The starting design was an antibody Fv modelled against a YlxR domain-containing protein from Corynebacterium, where it sat across a helix and neighbouring loops.

Target sequence: MTASRVTNPNSTTHTPAPTRTCIATKQRRNCSELLRIVATTRSDGSVAVVADPRRRMQGRGAWITPTLKAWEIADKRRAFGRALKVSTQVDAFPVKQFIATHYEAAEVFAPAGDVRVAKQGGRKNDNRKT

Starting design: VH: QVQLQESGPGLVKPSETLSLTCTVSGFSIKFNMWHWVRQAPGKGLEWLGVILVEVYIDYNTPFTSRLTISVDTSKNQFSLKLSSVTAADTAVYYCARSLRGAFDHWGQGTLVTVSS VL: EIVLTQSPDFQSVTPKEKVTITCRASQSVGRRLHWYQQKPDQSPKLLIKHASTLESGIPSRFSGSGSGTDFTLTINSLEAEDAATYYCQQGADFQFTFGQGTKLEIK

Predicted starting complex, target first:
């Protein structure tokens, strides 16, 4: 039996997916439950953290649970810069916007196109505990 | 309410660049995801690309080398450029908004014909 | 690459009868599968989002079900105005794809 080079159907295929540590919760999860994020440098030299949902961007990545709560934890603990090995301050707002638009309820707009931030923030997070 | 309107030339010569603009009213393009989708005559729907302003941009894989989506937030517009067109690019082009992956608002569509 | 395959491609149906259209995904999309109606010379219109949630303003005769890879759109009592082409769509992998469409005609 050539067990040393046999592809393990349970661990080396797309199922199950590899595990990664969430930078906010510090818990390991299947990467299918997490959002990959990377640092990128803007034209003005500032560093942003951006979502990489297709896992195709070059460079060092980190992984976060795609919830606004996890984003707030990571931001408060300055985990984005630390996990991405960036010595300068990073702007993690692009990740927050991606999570809000795709993974959680969108912002509510009045007919004139204005954002109603207080109503959106208050209701949509109170039932996120499991 | 939220309205999307495509505009641009309806006739484009082969090998040139197709340019379209979607004007959005009643909603700021800084929020939600904005898409281009096309439909060749008698055919199905084909997604072209998506933008979330300042956050995310992606294209349908076969279009990656020819397609650019851009934004003008001061005019509340987003645009499509498709280079090196052929007759196969003749289609009705739609702009659309999505929320959590569902296309909940569509423009009326504009026919672009690629012909000599 | 997630391919959506609809069935049937075409169906001619008597008014007031029940119509079922299926959509099969080549990989699991969870419940991130949406249904659209397109009448001739019109833009697509969202009917059902997230497998089973009826979009505001859509008649209750439309319903959706399924999760993972197998999804169904049902029209419980067909109306003449329901003659259209129907598409399923997913974007779970950020490559947004549509089924090939199902054309529904009224006898």
């Amino acid at each position: 039996m050539t067990a040393s080079r046999v592809t393990n159907p349970n661990s080396t295929t797309h199922t199950p997916a590899p595990t990664r540590t969430c930078i906010a919760t510090k818990q390991r999860r299947n990467c299918s439950e997490l959002l990959r994020i990377v640092a990128t440098t803007r034209s003005d030299g500032s560093v942003a953290v951006v979502a990489d949902p297709r896992r195709r961007m070059q460079g060092r990545g980190a992984w976060i649970t795609p919830t606004l709560k996890a984003w707030e934890i990571a931001d408060k603990r300055r985990a984005f810069g630390r996990a991405l090995k960036v010595s300068t301050q990073v702007d993690a707002f692009p990740v927050k916007q991606f999570i809000a638009t795709h993974y959680e309820a969108a912002e509510v707009f009045a007919p004139a196109g204005d954002v109603r931030v207080a109503k959106q923030g208050g209701r949509k997070n109170d039932n996120r505990k499991t | 309410q939220v309205q999307l309107q495509e505009s641009g030339p309806g006739l484009v010569k082969p090998s040139e660049t197709l340019s379209l603009t979607c004007t959005v009213s009643g909603f700021s393009i800084k929020f939600n995801m904005w898409h281009w989708v096309r439909q060749a005559p008698g055919k199905g729907l084909e997604w072209l690309g998506v933008i979330l302003v300042e956050v995310y941009i992606d294209y349908n894989t076969p279009f990656t080398s020819r397609l650019t989506i851009s934004v003008d937030t001061s005019k509340n517009q987003f645009s499509l450029k498709l280079s090196s067109v052929t007759a196969a690019d003749t289609a009705v082009y739609y702009c659309a908004r999505s929320l959590r992956g569902a296309f909940d608002h569509w423009g009326q569509g504009t026919l672009v014909t690629v012909s000599s | 690459e997630i391919v959506l395959t609809q069935s049937p491609d075409f169906q001619s149906v008597t008014p007031k009868e029940k119509v079922t259209i299926t959509c099969r995904a080549s990989q699991s999309v969870g419940r991130r599968l949406h249904w659209y109606q397109q009448k001739p010379d019109q833009s697509p219109k969202l009917l059902i989002k997230h497998a089973s949630t009826l979009e505001s303003g859509i008649p209750s005769r439309f319903s959706g079900s399924g999760s993972g890879t197998d999804f169904t759109l049902t029209i419980n009592s067909l109306e003449a105005e329901d003659a259209a082409t129907y598409y399923c769509q997913q974007g779970a992998d950020f490559q947004f794809t549509f089924g090939q469409g199902t054309k529904l005609e009224i006898k």

Every structure and outcome here came from computational prediction, and none was measured. Numbering runs sequentially along each chain rather than following an antibody scheme.

Heavy-chain Met33, Leu52, Val55 and Tyr56 gathered around Phe98 on the target helix. Light-chain Phe94 reached from that helix to target loop residues Pro53 and Arg54, and heavy-chain Asp58 formed a salt bridge with the arginine.

The first candidate carried heavy-chain p.Phe31Leu in CDR-H1, replacing a ring that rested against target Glu107 and Val115. Predicted affinity was essentially unchanged. Leucine only grazed target Val108 and Val115, while heavy-chain Leu99 met target Ala105 in a shifted pose, suggesting that the ring was dispensable. The start remained the working design.

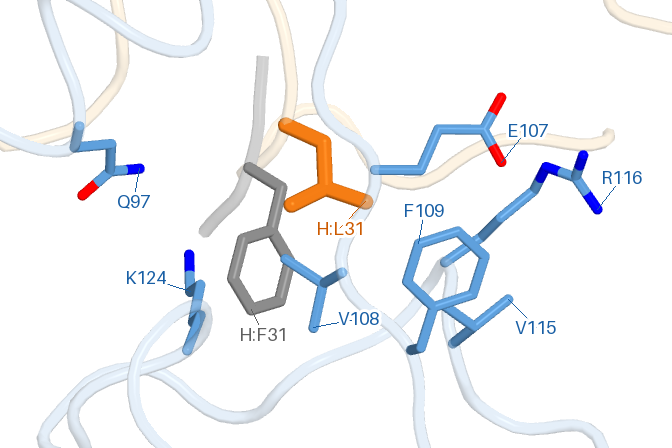
Heavy-chain p.Phe31Leu is shown with the old side chain gray, the new one orange, and target residues including Glu107, Val108 and Val115 blue. Only one of the repeated predictions is pictured each time, with dashes for its possible hydrogen bonds; the text follows the consensus of the predictions, so the two can differ.

Next, heavy-chain p.Lys30Gln and p.Asp58Thr altered a CDR-H1 lysine that brushed target Gln97 and the CDR-H2 aspartate paired with target Arg54. Together they were expected to reduce affinity and were set aside. Gln30 made a backbone hydrogen bond to Gln97, but Thr58 scarcely reached Arg54. Losing the charge pair was the likely cost, although neither mutation was tested alone.

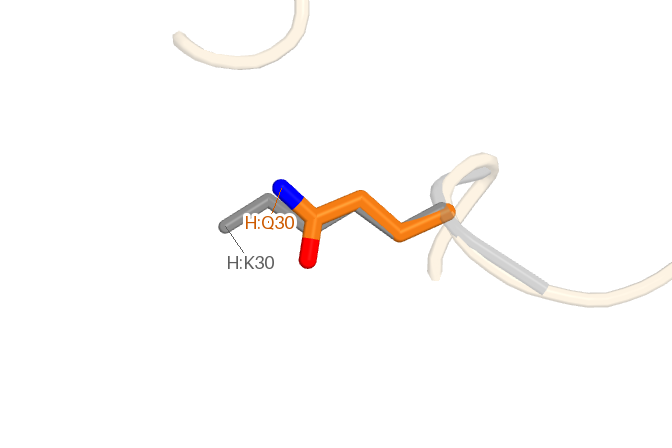
Heavy-chain p.Lys30Gln is shown with the old binder laid onto the new pose.

Heavy-chain p.Phe31Asp and p.Arg100Leu removed the ring beside target Glu107 and Val115, along with a CDR-H3 arginine that skimmed target Thr101 through Glu104. This pair was expected to enhance affinity, and the candidate became the working design. Asp31 lightly touched target Gln97 and Thr101, while Leu100 lay against target His102, Glu104 and Ala105 and formed a backbone-to-backbone hydrogen bond with Thr101. Light-chain Arg32 also gained a hydrogen bond to the His102 backbone. Leucine may have seated the loop more closely, but the credit could not be divided between the mutations.

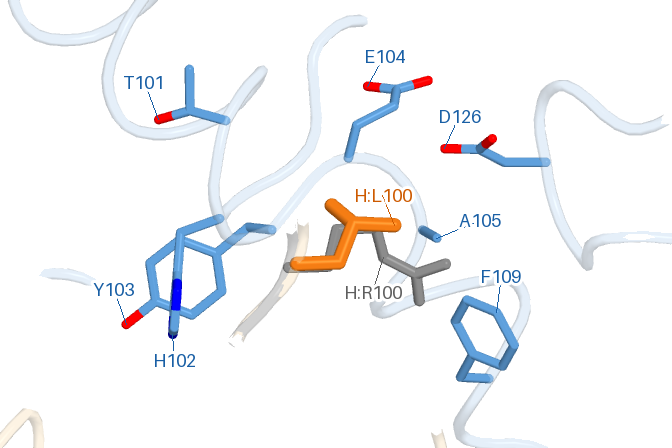
Heavy-chain p.Arg100Leu is overlaid beside target Thr101 through Ala105.

Heavy-chain p.Tyr56Phe took the hydroxyl off a CDR-H2 ring lying against target Pro53 and Phe98. Reduced affinity was predicted, so tyrosine stayed. Phenylalanine kept both partners, although heavy-chain Leu52 exchanged target Thr101 for Phe98. The hydroxyl apparently mattered, for reasons the contacts did not reveal.

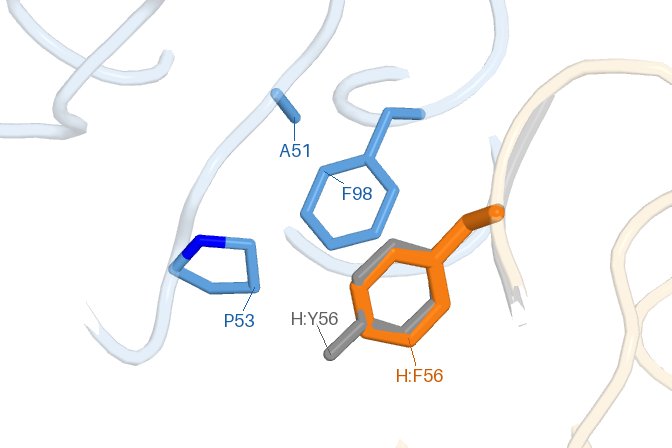
Heavy-chain p.Tyr56Phe is overlaid near target Ala51, Pro53 and Phe98.

Another candidate combined heavy-chain p.Tyr56His, at the same Pro53 and Phe98 patch, with light-chain p.Arg32Ser in CDR-L1, where arginine hydrogen-bonded to target His102. It was expected to reduce affinity sharply and was dropped. His56 retained the tyrosine's partners, but Ser32 made no lasting contact, and light-chain Phe94 lost its packing against target Arg54 and Tyr103. Serine was probably too short to replace arginine, though the smaller, more polar ring at heavy-chain 56 may have contributed.

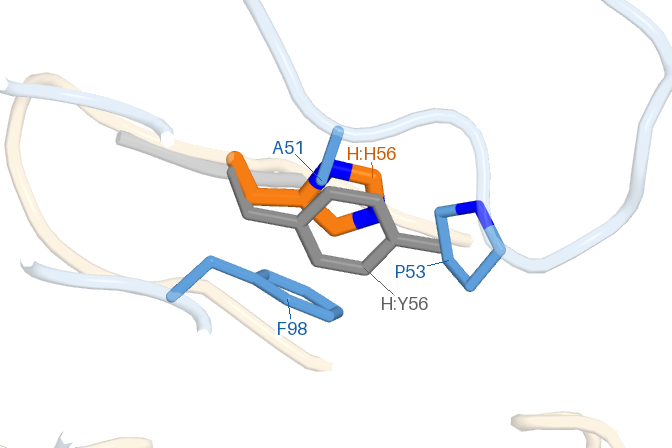
Target Ala51, Pro53 and Phe98 accompany an overlay of heavy-chain p.Tyr56His.

On its own, heavy-chain p.Tyr56Lys put a flexible, charged side chain where the ring had met target Pro53 and Phe98. A large reduction in affinity was expected, and the working design stood. The complex could not be modelled with confidence, leaving the new contacts unknown. A charge plausibly suited this nonpolar patch poorly.

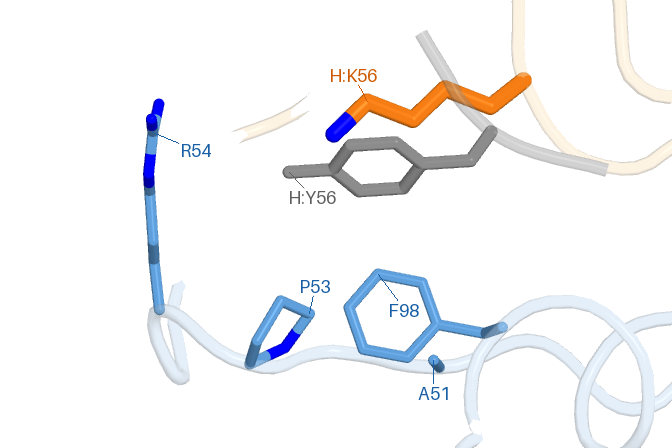
Heavy-chain p.Tyr56Lys appears with target Ala51, Pro53, Arg54 and Phe98.

In the light chain, p.Arg31Ser changed a CDR-L1 residue with no stable target contact, and p.Gln95Pro changed a CDR-L3 residue resting on target Arg54. The combination was expected to enhance affinity, and both mutations were carried forward. Ser31 remained unengaged and Pro95 only brushed Arg54, but heavy-chain Asp58 now packed against that arginine and heavy-chain Tyr59 made a backbone hydrogen bond to it. Light-chain Arg32 gained a hydrogen bond to the backbone of target Tyr103. Proline may have stiffened its loop in a useful shape, though removing the positive charge could also have helped.

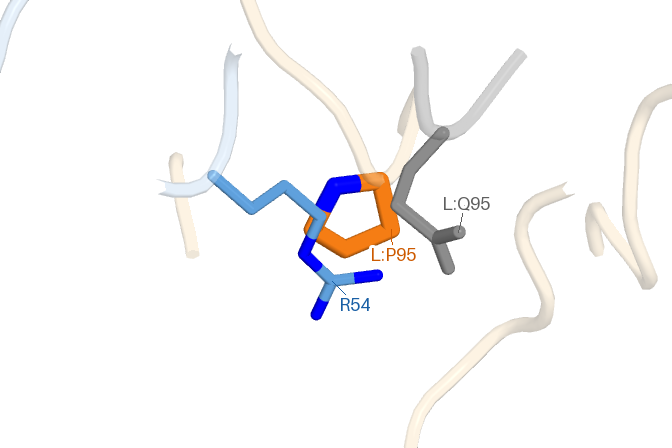
Light-chain p.Gln95Pro is drawn beside target Arg54.

Heavy-chain p.Tyr56Ile offered target Pro53 and Phe98 a branched aliphatic group in place of the ring. The prediction was for reduced affinity, and tyrosine was retained. Isoleucine touched both residues, but the pose moved and light-chain Phe94 lost its packing against target His102. Hydrophobicity alone seemed insufficient at this position.

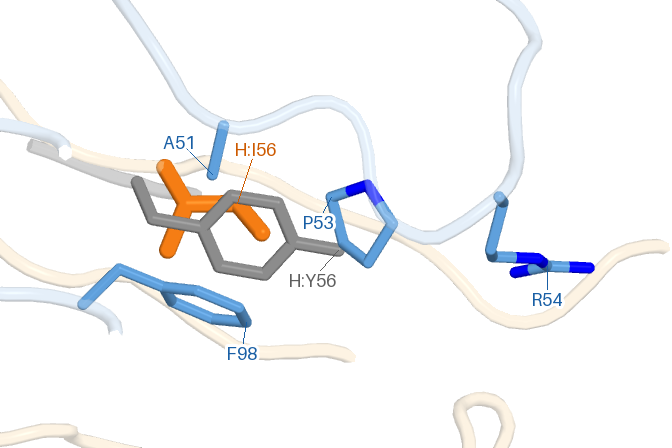
Heavy-chain p.Tyr56Ile is shown among target Ala51, Pro53, Arg54 and Phe98.

Heavy-chain p.Phe27Val, at a CDR-H1 residue that grazed target Phe109 and Ala110, came with light-chain p.Gly30Ile, at a CDR-L1 position without a regular partner. Affinity was expected to stay about level, so neither was adopted. Neither new residue engaged the target consistently, which suggested that both positions were peripheral.

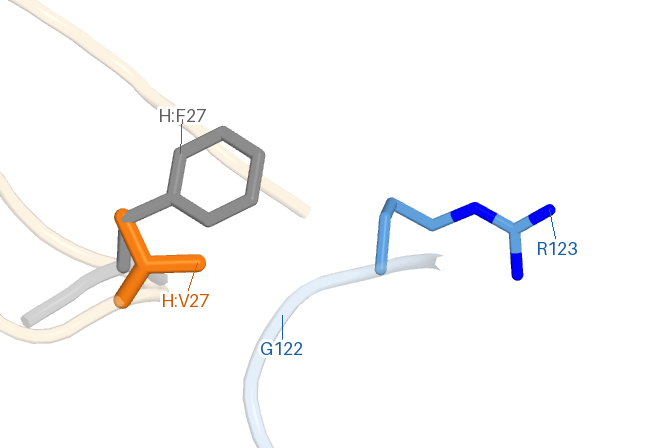
Heavy-chain p.Phe27Val is overlaid with target Gly122 and Arg123 in view.

Heavy-chain p.Val55Ala shortened a CDR-H2 side chain that contacted target Pro94, Gln97 and Phe98. Enhanced affinity was expected, and the mutation joined the working design. Alanine kept only Pro94, but the pose adjusted and heavy-chain Leu52 regained its packing against Phe98. The smaller residue may have let its neighbour settle against the helix, a reminder that a side chain can touch more of the target without fitting better.

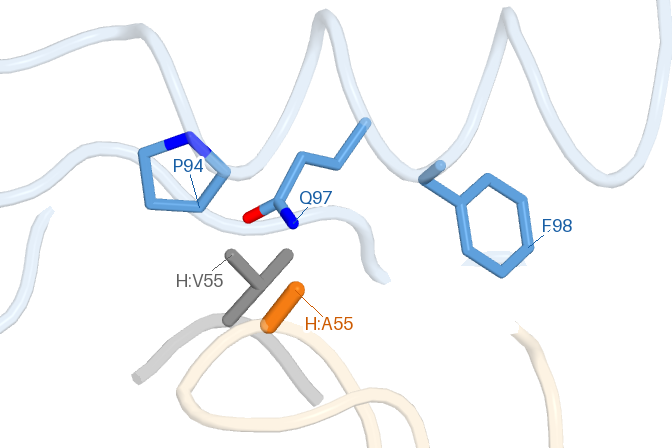
Heavy-chain p.Val55Ala appears beside target Pro94, Gln97 and Phe98.

With heavy-chain p.Met33Gln, an amide replaced the CDR-H1 methionine lying against target Phe98 and His102. This was expected to reduce affinity, so methionine remained. Glutamine instead contacted target Thr101 and hydrogen-bonded to it. That polar interaction apparently did not repay the lost packing against two rings.

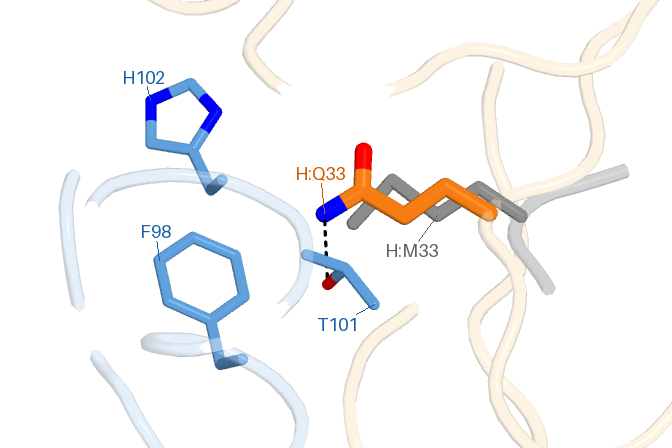
Heavy-chain p.Met33Gln is drawn with target Phe98, Thr101 and His102.

Heavy-chain p.Leu99Thr and light-chain p.Ala92Lys altered both CDR3 loops, where leucine had skimmed target Ala100 and Thr101 and alanine had brushed target His102. Expected affinity hardly moved, and the working design was kept. Thr99 stayed in faint contact with Thr101, while Lys92 made a backbone hydrogen bond to His102. The added bond may simply have replaced one to water.

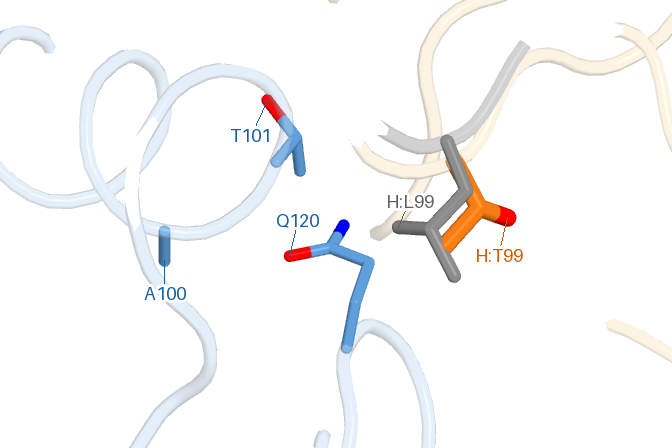
Heavy-chain p.Leu99Thr is shown with target Ala100, Thr101 and Gln120.

Heavy-chain p.Tyr56Lys was then paired with heavy-chain p.Gly101Glu, replacing the ring on target Pro53 and Phe98 and a CDR-H3 glycine that lightly touched target His102. The candidate was expected to reduce affinity greatly and was discarded. No reliable pose emerged. Lysine alone had behaved similarly and could have accounted for the result, leaving the glutamate's effect unresolved.

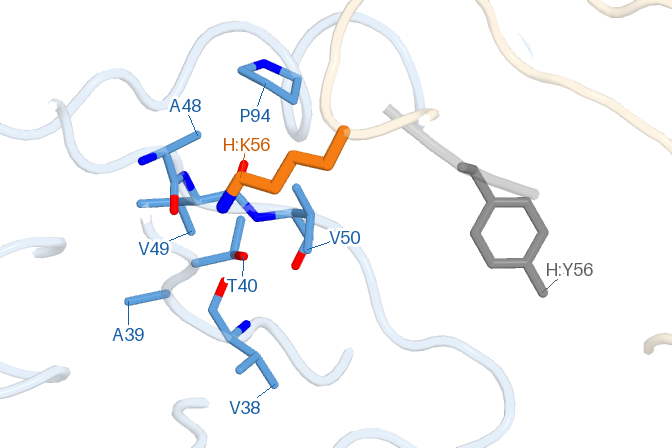
Heavy-chain p.Tyr56Lys is laid onto the earlier pose, with target residues including Val38, Val50 and Pro94.

Heavy-chain p.Lys30Tyr and p.Glu54Asp changed a lysine whose backbone now hydrogen-bonded to target Gln97 and a CDR-H2 glutamate that grazed target Val50 and Pro94. Little change in affinity was expected, and neither was kept. Tyr30 preserved the bond, as a backbone interaction would allow, while Asp54 still brushed Pro94 and heavy-chain Asp58 lost its packing against target Arg54. Neither replaced side chain seemed essential.

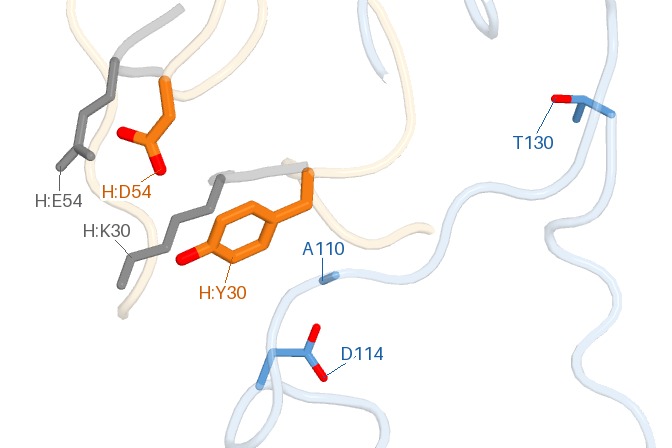
Heavy-chain p.Lys30Tyr and p.Glu54Asp appear with target Ala110, Asp114 and Thr130.

The best design in the series carried heavy-chain p.Phe31Asp, p.Val55Ala and p.Arg100Leu with light-chain p.Arg31Ser and p.Gln95Pro. Together these were expected to enhance affinity greatly over the start, and the interface was modelled with confidence.

Final design: VH: QVQLQESGPGLVKPSETLSLTCTVSGFSIKDNMWHWVRQAPGKGLEWLGVILVEAYIDYNTPFTSRLTISVDTSKNQFSLKLSSVTAADTAVYYCARSLLGAFDHWGQGTLVTVSS VL: EIVLTQSPDFQSVTPKEKVTITCRASQSVGSRLHWYQQKPDQSPKLLIKHASTLESGIPSRFSGSGSGTDFTLTINSLEAEDAATYYCQQGADFPFTFGQGTKLEIK

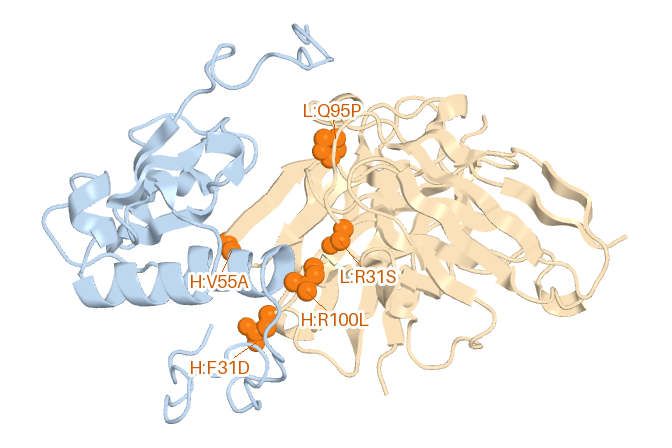
The final complex shows the target in pale blue and the binder in pale orange, with side chains that differ from the start as orange spheres.

The predictions favored a binder that covered target Pro53, Phe98 and His102 with aromatic and nonpolar side chains, supplied by heavy-chain Met33, Leu52 and Tyr56 and light-chain Phe94 and Phe96. Tyrosine outranked every alternative tried at heavy-chain 56, and small alanine was preferred to valine beside it. Around this core, the favored arrangement had acidic heavy-chain Asp58 paired with target Arg54, the long light-chain Arg32 reaching the backbone of target His102 and Tyr103, and nonpolar heavy-chain Leu100 at the helix end. Support for those three, as for light-chain Pro95, came only from paired mutations. The predictions argued against lysine at heavy-chain 56, a polar amide at heavy-chain 33 and, less certainly, short neutral replacements for heavy-chain Asp58 or light-chain Arg32.